The binder covers a largely helical surface of a bacterial DUF2132 domain-containing protein. On this surface a phenylalanine and a tryptophan offer aromatic rings for packing, an arginine and several lysines supply positive charge, and adjoining loops contribute an asparagine, an isoleucine and a threonine.

The target has the sequence: MTEPTEKPQPDLAQSDKAQPRNPLHGLTLEAIVTELVAYYGWEQLGEQINIRCFTDDPSIKSSLKFLRKTPWAREKVESLYLYVQRKQSKKKEGPHGI

The starting design is a minibinder of 94 residues: SLEDEEELRRIARENAREAYRILERRRAAAGGGSAAAAEEFDENGEITPDNVVAAALNLFQEKYKNNPRLMRLMDRYASIANEMAPEILRELQQ

In silico complex, binder last:
């Protein structure tokens, strides 16, 4: 009864990318860096995390190459992204409590 | 502090030189012709300042993971390493 007509969707690759309990699941490192650059700009991002890929001739491509080989830097970037996301979510939820 | 900055600069210089030696050995071990396929090198198989900084950050974590004071300074170390690597690489490649 609950079988609506399904169009062929051969691509359920989302389940292959999902990591349970990972708040970053479904996000590429490129998307994360792109949003941080949109939020901060390269200069402010370089002030938050002072690494060469953000401060010296920065680009998305060069940043991805550096972050993939630098676990500490990747963790800093991912943590900063989650911080920004939480602040934005908190603003949308918080007004009703007061 | 000024003492922390001087200590971090000494570490950054030491680690950049060590990183360069490690990367050179890996390039030589790869047979020269296939170093370009490794993530540690550019498309021409060359050592870059970014690769030196990446290796230096990893060296810092490995060497000082049990030193809470230095680990708390890792953000500042990364900034210093990022600043110094191009100059040190130029010196080592002469």
């Amino acid at each position: 009864m609950t079988e609506p007509t399904e169009k062929p969707q051969p691509d359920l690759a989302q389940s292959d990318k999902a990591q349970p309990r990972n708040p970053l699941h479904g996000l590429t490192l490129e998307a994360i860096v792109t949003e941080l650059v949109a939020y901060y700009g390269w200069e402010q991002l370089g002030e938050q995390i002072n690494i060469r890929c953000f401060t010296d001739d920065p680009s998305i491509k060069s940043s991805l190459k550096f972050l993939r080989k630098t676990p500490w830097a990747r963790e800093k970037v991912e943590s900063l992204y989650l911080y920004v996301q939480r602040k934005q979510s908190k603003k949308k939820e918080g007004p009703h409590g007061i | 502090s000024l003492e922390d900055e001087e200590e971090l600069r000494r570490i950054a210089r030491e680690n950049a030189r060590e990183a360069y030696r490690i990367l050179e050995r890996r390039r030589a071990a790869a047979g020269g012709g296939s170093a370009a396929a490794a993530e540690e090198f550019d498309e021409n198989g060359e050592i870059t300042p970014d690769n030196v900084v990446a290796a230096a950050l990893n060296l810092f974590q490995e060497k000082y993971k049990n030193n809470p004071r230095l680990m708390r300074l890792m953000d500042r170390y990364a900034s210093i390493a990022n600043e110094m690597a191009p100059e040190i690489l130029r010196e080592l490649q002469q």

All structures and outcomes described here are computed, and none rests on a measured affinity.

In the starting model, the binder meets the target mainly through its third and fourth helices. The third lies against target Arg52, Phe66, Lys69, Thr70 and Trp72, and the fourth reaches target Asn50, Ile51, Arg52, Trp72 and Lys76. Each trial makes one mutation in the baseline, the best binder design so far, and is judged against it.

The first trial mutates Met74 to Asn, and in simulations of the complex this variant is predicted to bind far less favorably than the baseline. Met74, in the fourth helix, rests against target Trp72, whereas the variant cannot be placed on the target with confidence. Asparagine is shorter and more polar, so it probably cannot replace the nonpolar contact with the indole ring. Methionine stays.

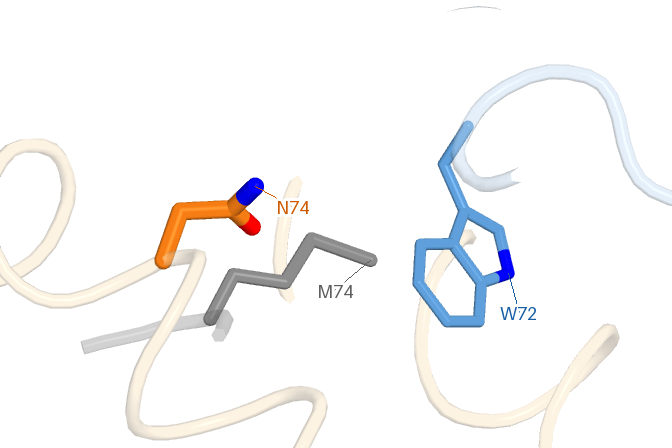
Binder Met74 to Asn beside target Trp72, with the old side chain in gray, the new one in orange and the target in blue. These views use one predicted model apiece and draw its polar contacts as dashes; the description keeps to bonds found in a majority of the models.

The binder carrying Asn58 to Asp is predicted to underperform the baseline by a wide margin. From the third helix, Asn58 makes a hydrogen bond to the backbone of target Lys69; with aspartate, no reliable complex emerges. The two side chains are nearly the same size, but aspartate lacks the amide hydrogen-bond donor, a likely reason it cannot substitute.

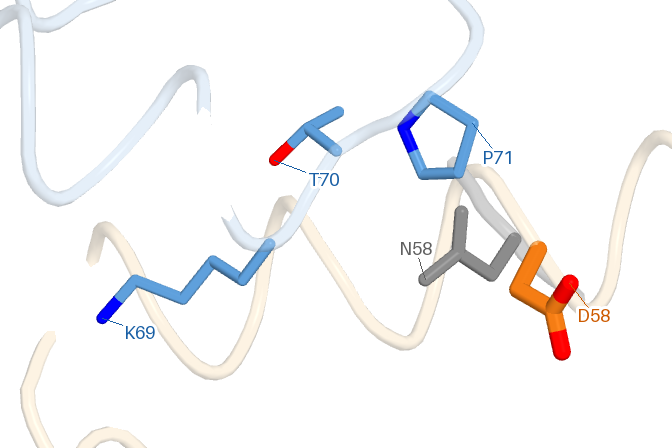
Asn58 to Asp, laid onto the earlier design's pose, with target Lys69, Thr70 and Pro71.

Predicted binding worsens when Ala54 is mutated to Gln. This third-helix alanine sits against target Phe66 and Lys69, and the position of the variant on the target is uncertain. The space may suit a methyl group better than a long polar side chain, and the baseline is kept.

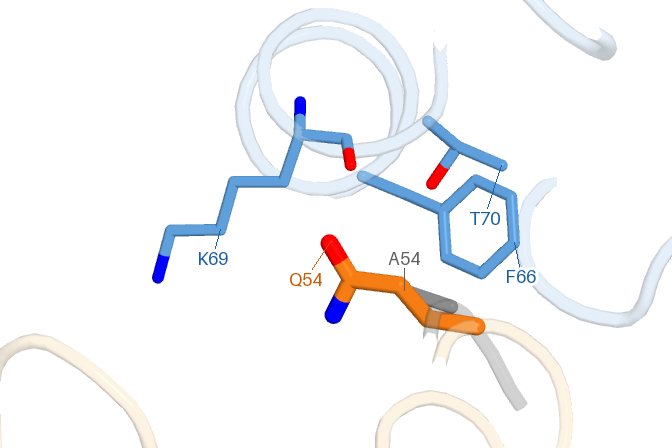
Ala54 to Gln, with target Phe66, Lys69 and Thr70.

In the modelled complex, the Asp75 to Met variant binds much less favorably than the baseline. Asp75, in the fourth helix, forms a salt bridge with target Lys76. The variant has no dependable bound structure, but a neutral methionine cannot make that charge pair, which plausibly accounts for the loss.

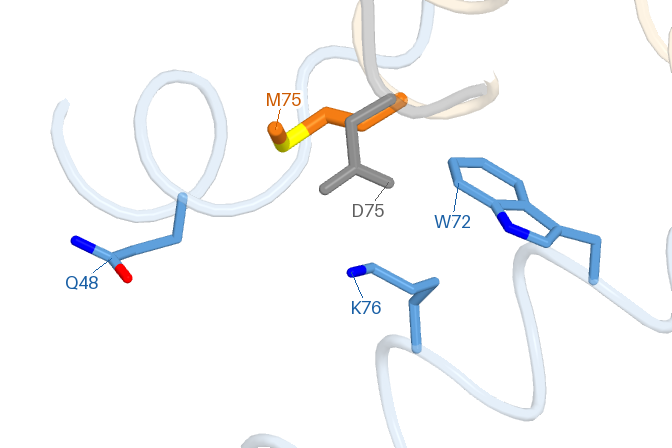
Asp75 to Met, superimposed on the earlier design's pose, with target Gln48, Trp72 and Lys76.

With Leu57 mutated to Met, the binder falls far short of the baseline in predicted binding. Leu57 projects from the third helix onto target Thr70 and Trp72, while the methionine variant finds no convincing placement. Both residues are hydrophobic, which suggests that the branched shape of leucine matters as well.

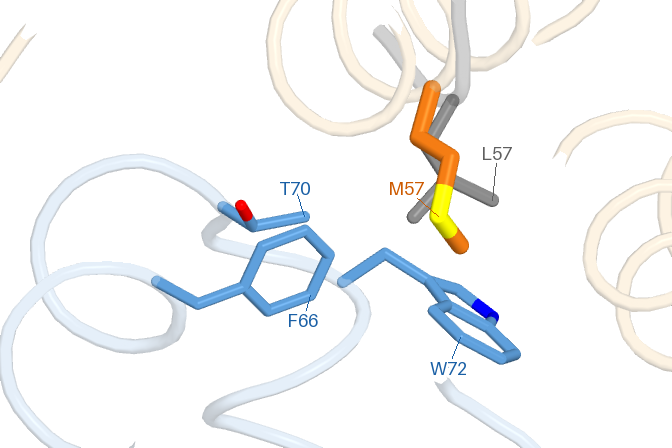
Leu57 to Met, with target Phe66, Thr70 and Trp72.

Computed binding roughly holds when Pro49 is mutated to Ser. The proline, in the third helix, lies against target Arg52, which serine only grazes. That contact appears to contribute little, but without a gain the mutation is not carried forward.

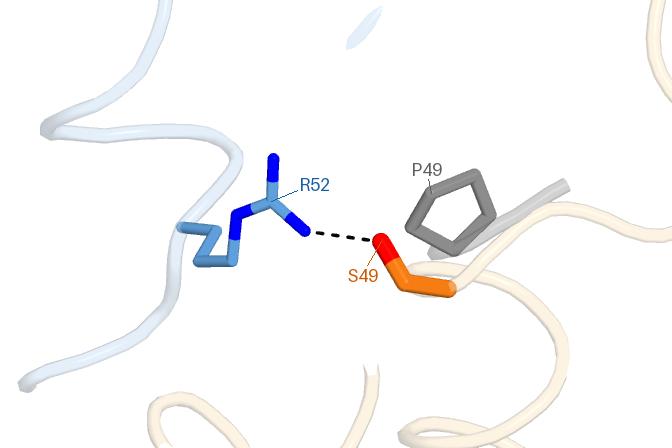
Pro49 to Ser beside target Arg52.

Simulations of the Asp75 to Leu variant give far less favorable predicted binding than the baseline. Leucine cannot maintain the salt bridge to target Lys76, and the resulting complex is poorly defined. Since methionine fares similarly, the likely cause is the missing negative charge more than the shape of either replacement.

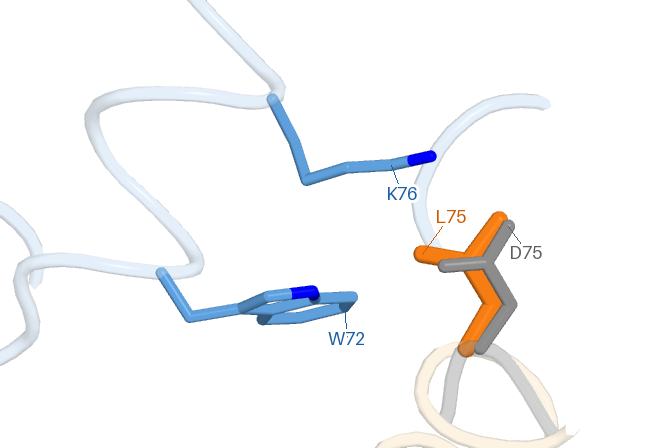
Asp75 to Leu, laid onto the earlier design's pose, with target Trp72 and Lys76.

The binder carrying Met74 to Pro is expected to bind much more weakly than the baseline. No trustworthy model shows what replaces the contact with target Trp72. Proline lacks a backbone amide hydrogen and may distort the fourth helix, although the asparagine result suggests that losing the long nonpolar side chain could be enough.

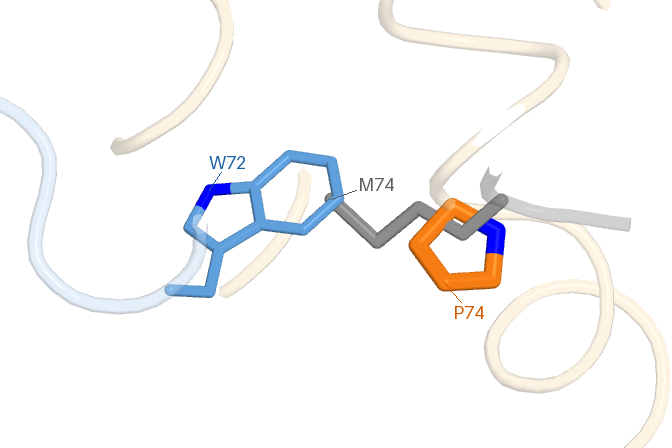
Met74 to Pro beside target Trp72.

Predicted binding worsens sharply when Asp50 is mutated to Gln. In the third helix, Asp50 forms a salt bridge with target Arg52 and lies against both that residue and Phe66. The variant's binding mode is unresolved. Glutamine can still form hydrogen bonds, but it is longer and uncharged, so it may spoil both the fit and the charge pairing. The starting design remains the baseline.

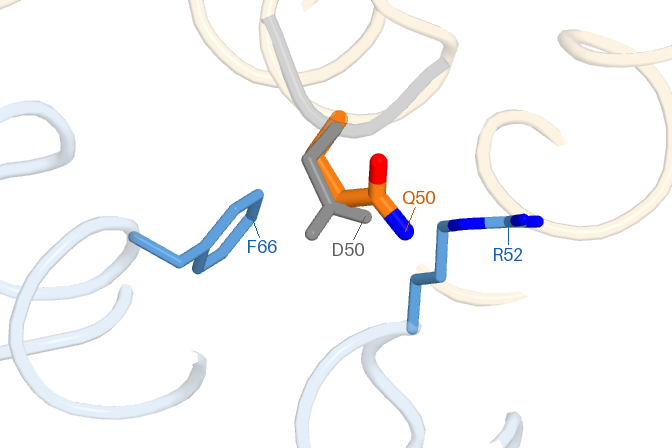
Asp50 to Gln, superimposed on the earlier design's pose, with target Arg52 and Phe66.

In simulations of the complex, the Asn51 to Asp variant is predicted to bind more favorably than the baseline. At this third-helix position, a hydrogen bond to target Lys69 becomes a salt bridge. Elsewhere, binder Phe41 gains a backbone hydrogen bond to target Lys65, binder Glu39 loses its backbone hydrogen bond to target Lys69, and binder Gln61 leaves target Trp72. The gain probably comes from pairing a carboxylate with the lysine at almost no change in size. The same substitution fares poorly at position 58, where the partner is the backbone of that lysine. The Asp51 design becomes the baseline.

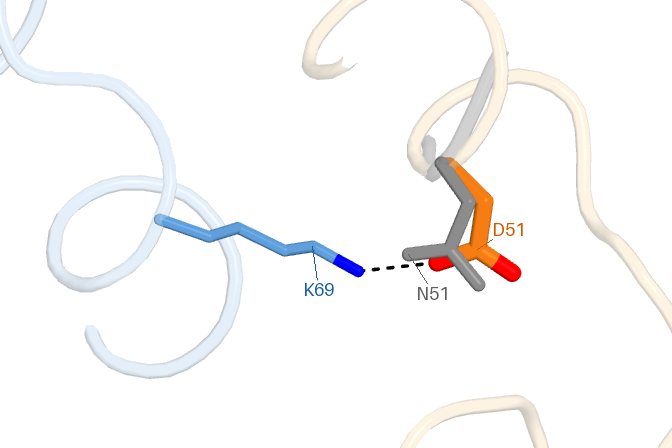
Asn51 to Asp beside target Lys69.

With Ala78 mutated to Val, the binder underperforms this new baseline in predicted binding. Either residue touches target Trp72 from the fourth helix, but with valine present, binder Leu57 loses its own contact with the ring. The bulkier side chain may disturb the packing shared around the tryptophan, and alanine is retained.

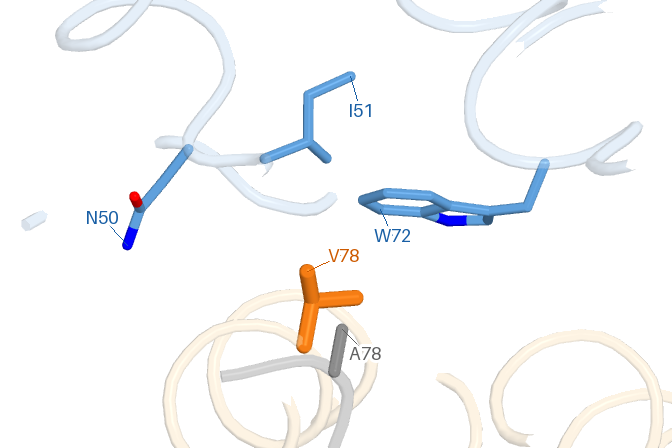
Ala78 to Val, with target Asn50, Ile51 and Trp72.

Computed binding drops steeply when Leu57 is mutated to His. Leucine lies against target Thr70 and Trp72, whereas the histidine variant cannot be positioned reliably. A flat, polar imidazole is presumably a poor replacement for a branched hydrocarbon here.

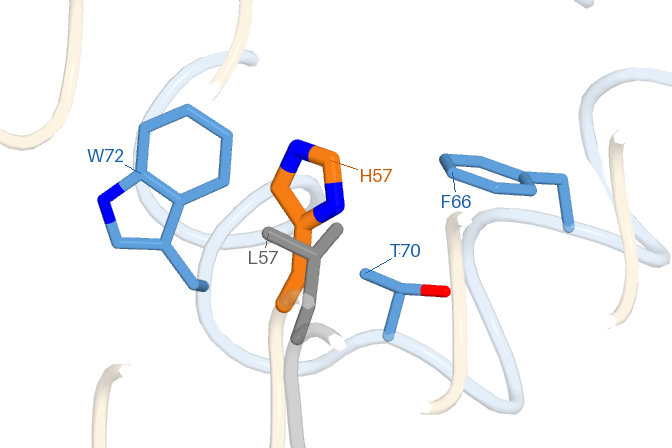
Leu57 to His, with target Phe66, Thr70 and Trp72.

The Leu57 to Arg variant is modelled to bind far less favorably than the baseline. Its arrangement against target Thr70 and Trp72 is again uncertain. Arginine departs from the shape of leucine and brings positive charge toward an already basic surface, and either feature could contribute. Leucine stays.

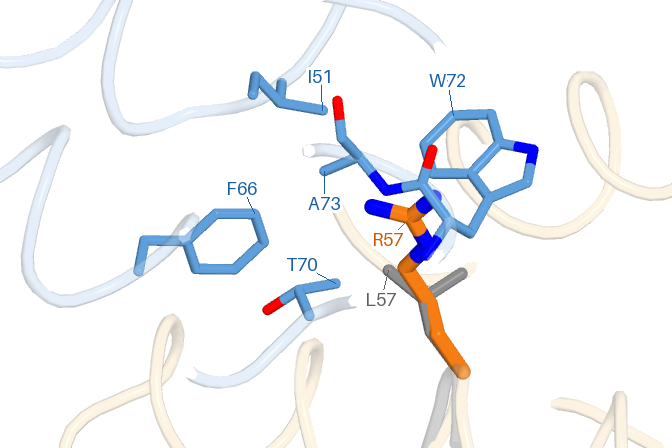
Leu57 to Arg, laid onto the earlier design's pose, with target Ile51, Phe66, Thr70, Trp72 and Ala73.

The binder carrying Pro49 to Leu about matches the baseline in predicted binding. In this baseline the proline only brushes target Arg52. Leucine makes fuller contact, while binder Asn82 loses a hydrogen bond to the backbone of target Asn50. Together with the serine result, this suggests a tolerant position where more or less contact matters little. Proline is kept.

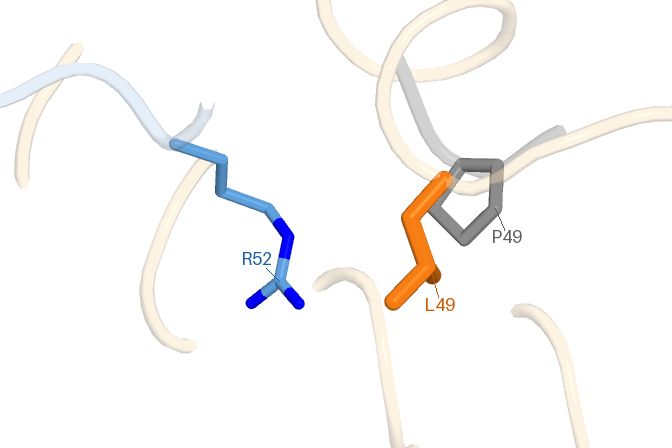
Pro49 to Leu beside target Arg52.

Predicted binding improves when Val53 is mutated to Ala. The valine, in the third helix, rests on target Phe66, whereas alanine contacts target Arg52. Binder Leu57 now reaches Phe66, binder Gln61 returns to target Trp72, and binder Pro86 meets Arg52. One reading is that the smaller side chain lets both helices settle more closely onto the target, so that removing atoms extends the interface. Ala53 joins Asp51 in the baseline.

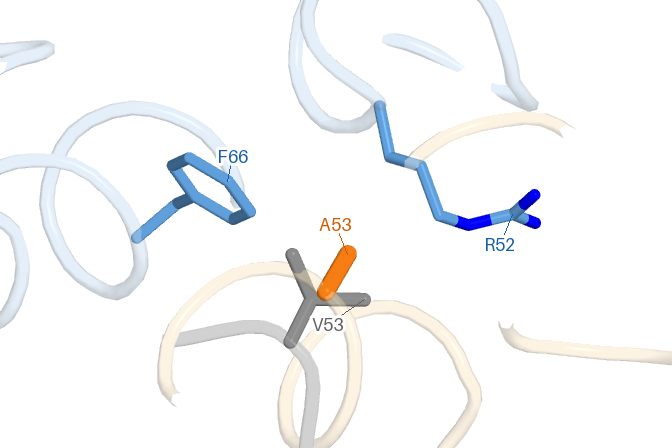
Val53 to Ala, with target Arg52 and Phe66.

In the modelled complex, the Asn82 to Asp variant binds much less favorably than the baseline. Asn82, in the fourth helix, hydrogen-bonds to target Asn50 and Thr55, lies against Ile51 and Arg52, and makes a backbone hydrogen bond to Arg52. Aspartate keeps the packing and bonds to the backbone of Arg52, but loses the bonds to Asn50 and Thr55. Binder Asp50 and Gln61 also lose contact with target Phe66 and Trp72, respectively, although binder Glu40 gains a backbone hydrogen bond to target Lys65. An amide that both donates and accepts hydrogen bonds seems to suit this site better than a negative charge, even beside an arginine. Asparagine is retained.

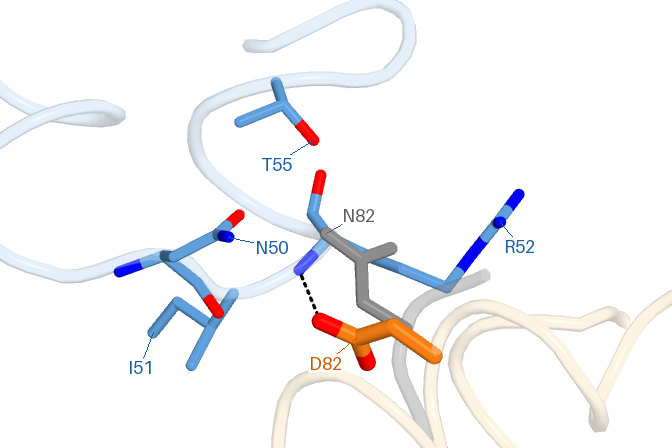
Asn82 to Asp, with target Asn50, Ile51, Arg52 and Thr55.

With Leu57 mutated to Phe, the binder is predicted to fall far below the baseline. Phenylalanine touches target Phe66, Thr70 and Trp72, just as leucine does. Binder Gln61 gains a hydrogen bond to the backbone of Trp72, and binder Pro86 loses contact with target Arg52. These changes do not explain so large a drop, though a poorer fit of the rigid ring would agree with the other substitutions here.

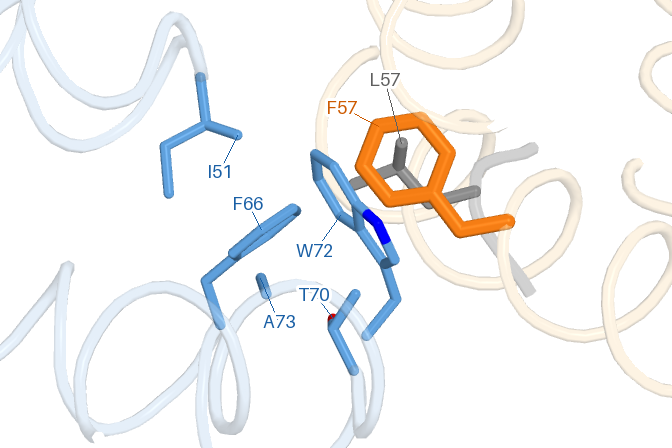
Leu57 to Phe, with target Ile51, Phe66, Thr70, Trp72 and Ala73.

Computed binding worsens greatly when Asn58 is mutated to Thr. In the baseline, Asn58 bonds to the backbone of target Lys69 and also touches Thr70; the variant yields no credible bound arrangement. Threonine can donate a hydrogen bond but may be too short to reach. As with aspartate, the result points to a need for a well-placed amide, and the mutation is discarded.

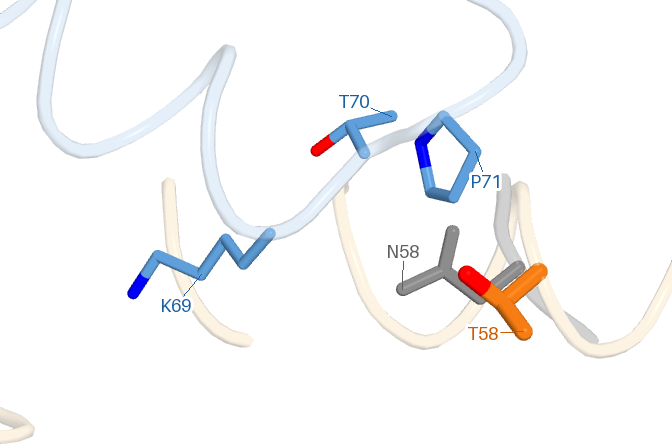
Asn58 to Thr, superimposed on the earlier design's pose, with target Lys69, Thr70 and Pro71.

The best design overall carries Asn51 to Asp and Val53 to Ala. It is predicted to bind far better than the starting design, and its interface is modelled with confidence.

Its sequence is: SLEDEEELRRIARENAREAYRILERRRAAAGGGSAAAAEEFDENGEITPDDVAAAALNLFQEKYKNNPRLMRLMDRYASIANEMAPEILRELQQ

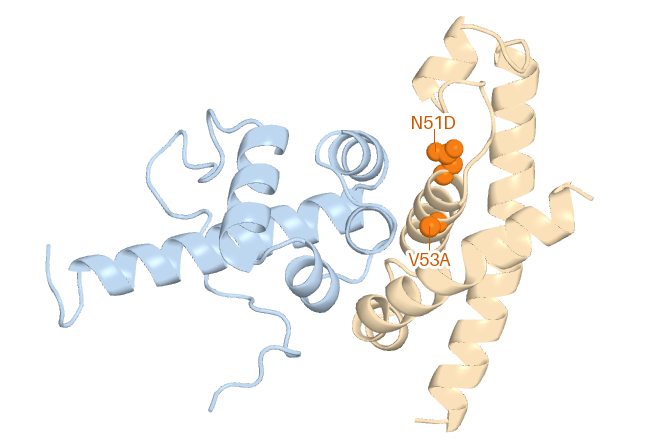
The whole final complex, with the target in pale blue, the binder in pale orange and the mutated side chains, Asp51 and Ala53, as orange spheres.

Against this target, the predictions favor carboxylates placed directly opposite basic side chains: binder Asp50, Asp51 and Asp75 pair with target Arg52, Lys69 and Lys76, respectively. They favor neutral amides where the partners are backbone or uncharged polar groups, as with binder Asn58 at the backbone of target Lys69 and binder Asn82 at target Asn50 and Thr55. Around target Phe66 and Trp72 they favor nonpolar side chains of particular size and shape, with leucine at binder position 57, methionine at 74 and small alanines at 53, 54 and 78. Binder position 49 tolerates both serine and leucine. The changes to avoid, on these predictions, are removing a paired charge, replacing the amide at 58 or 82, enlarging the alanines, and exchanging Leu57 or Met74, even for the other nonpolar residues tried.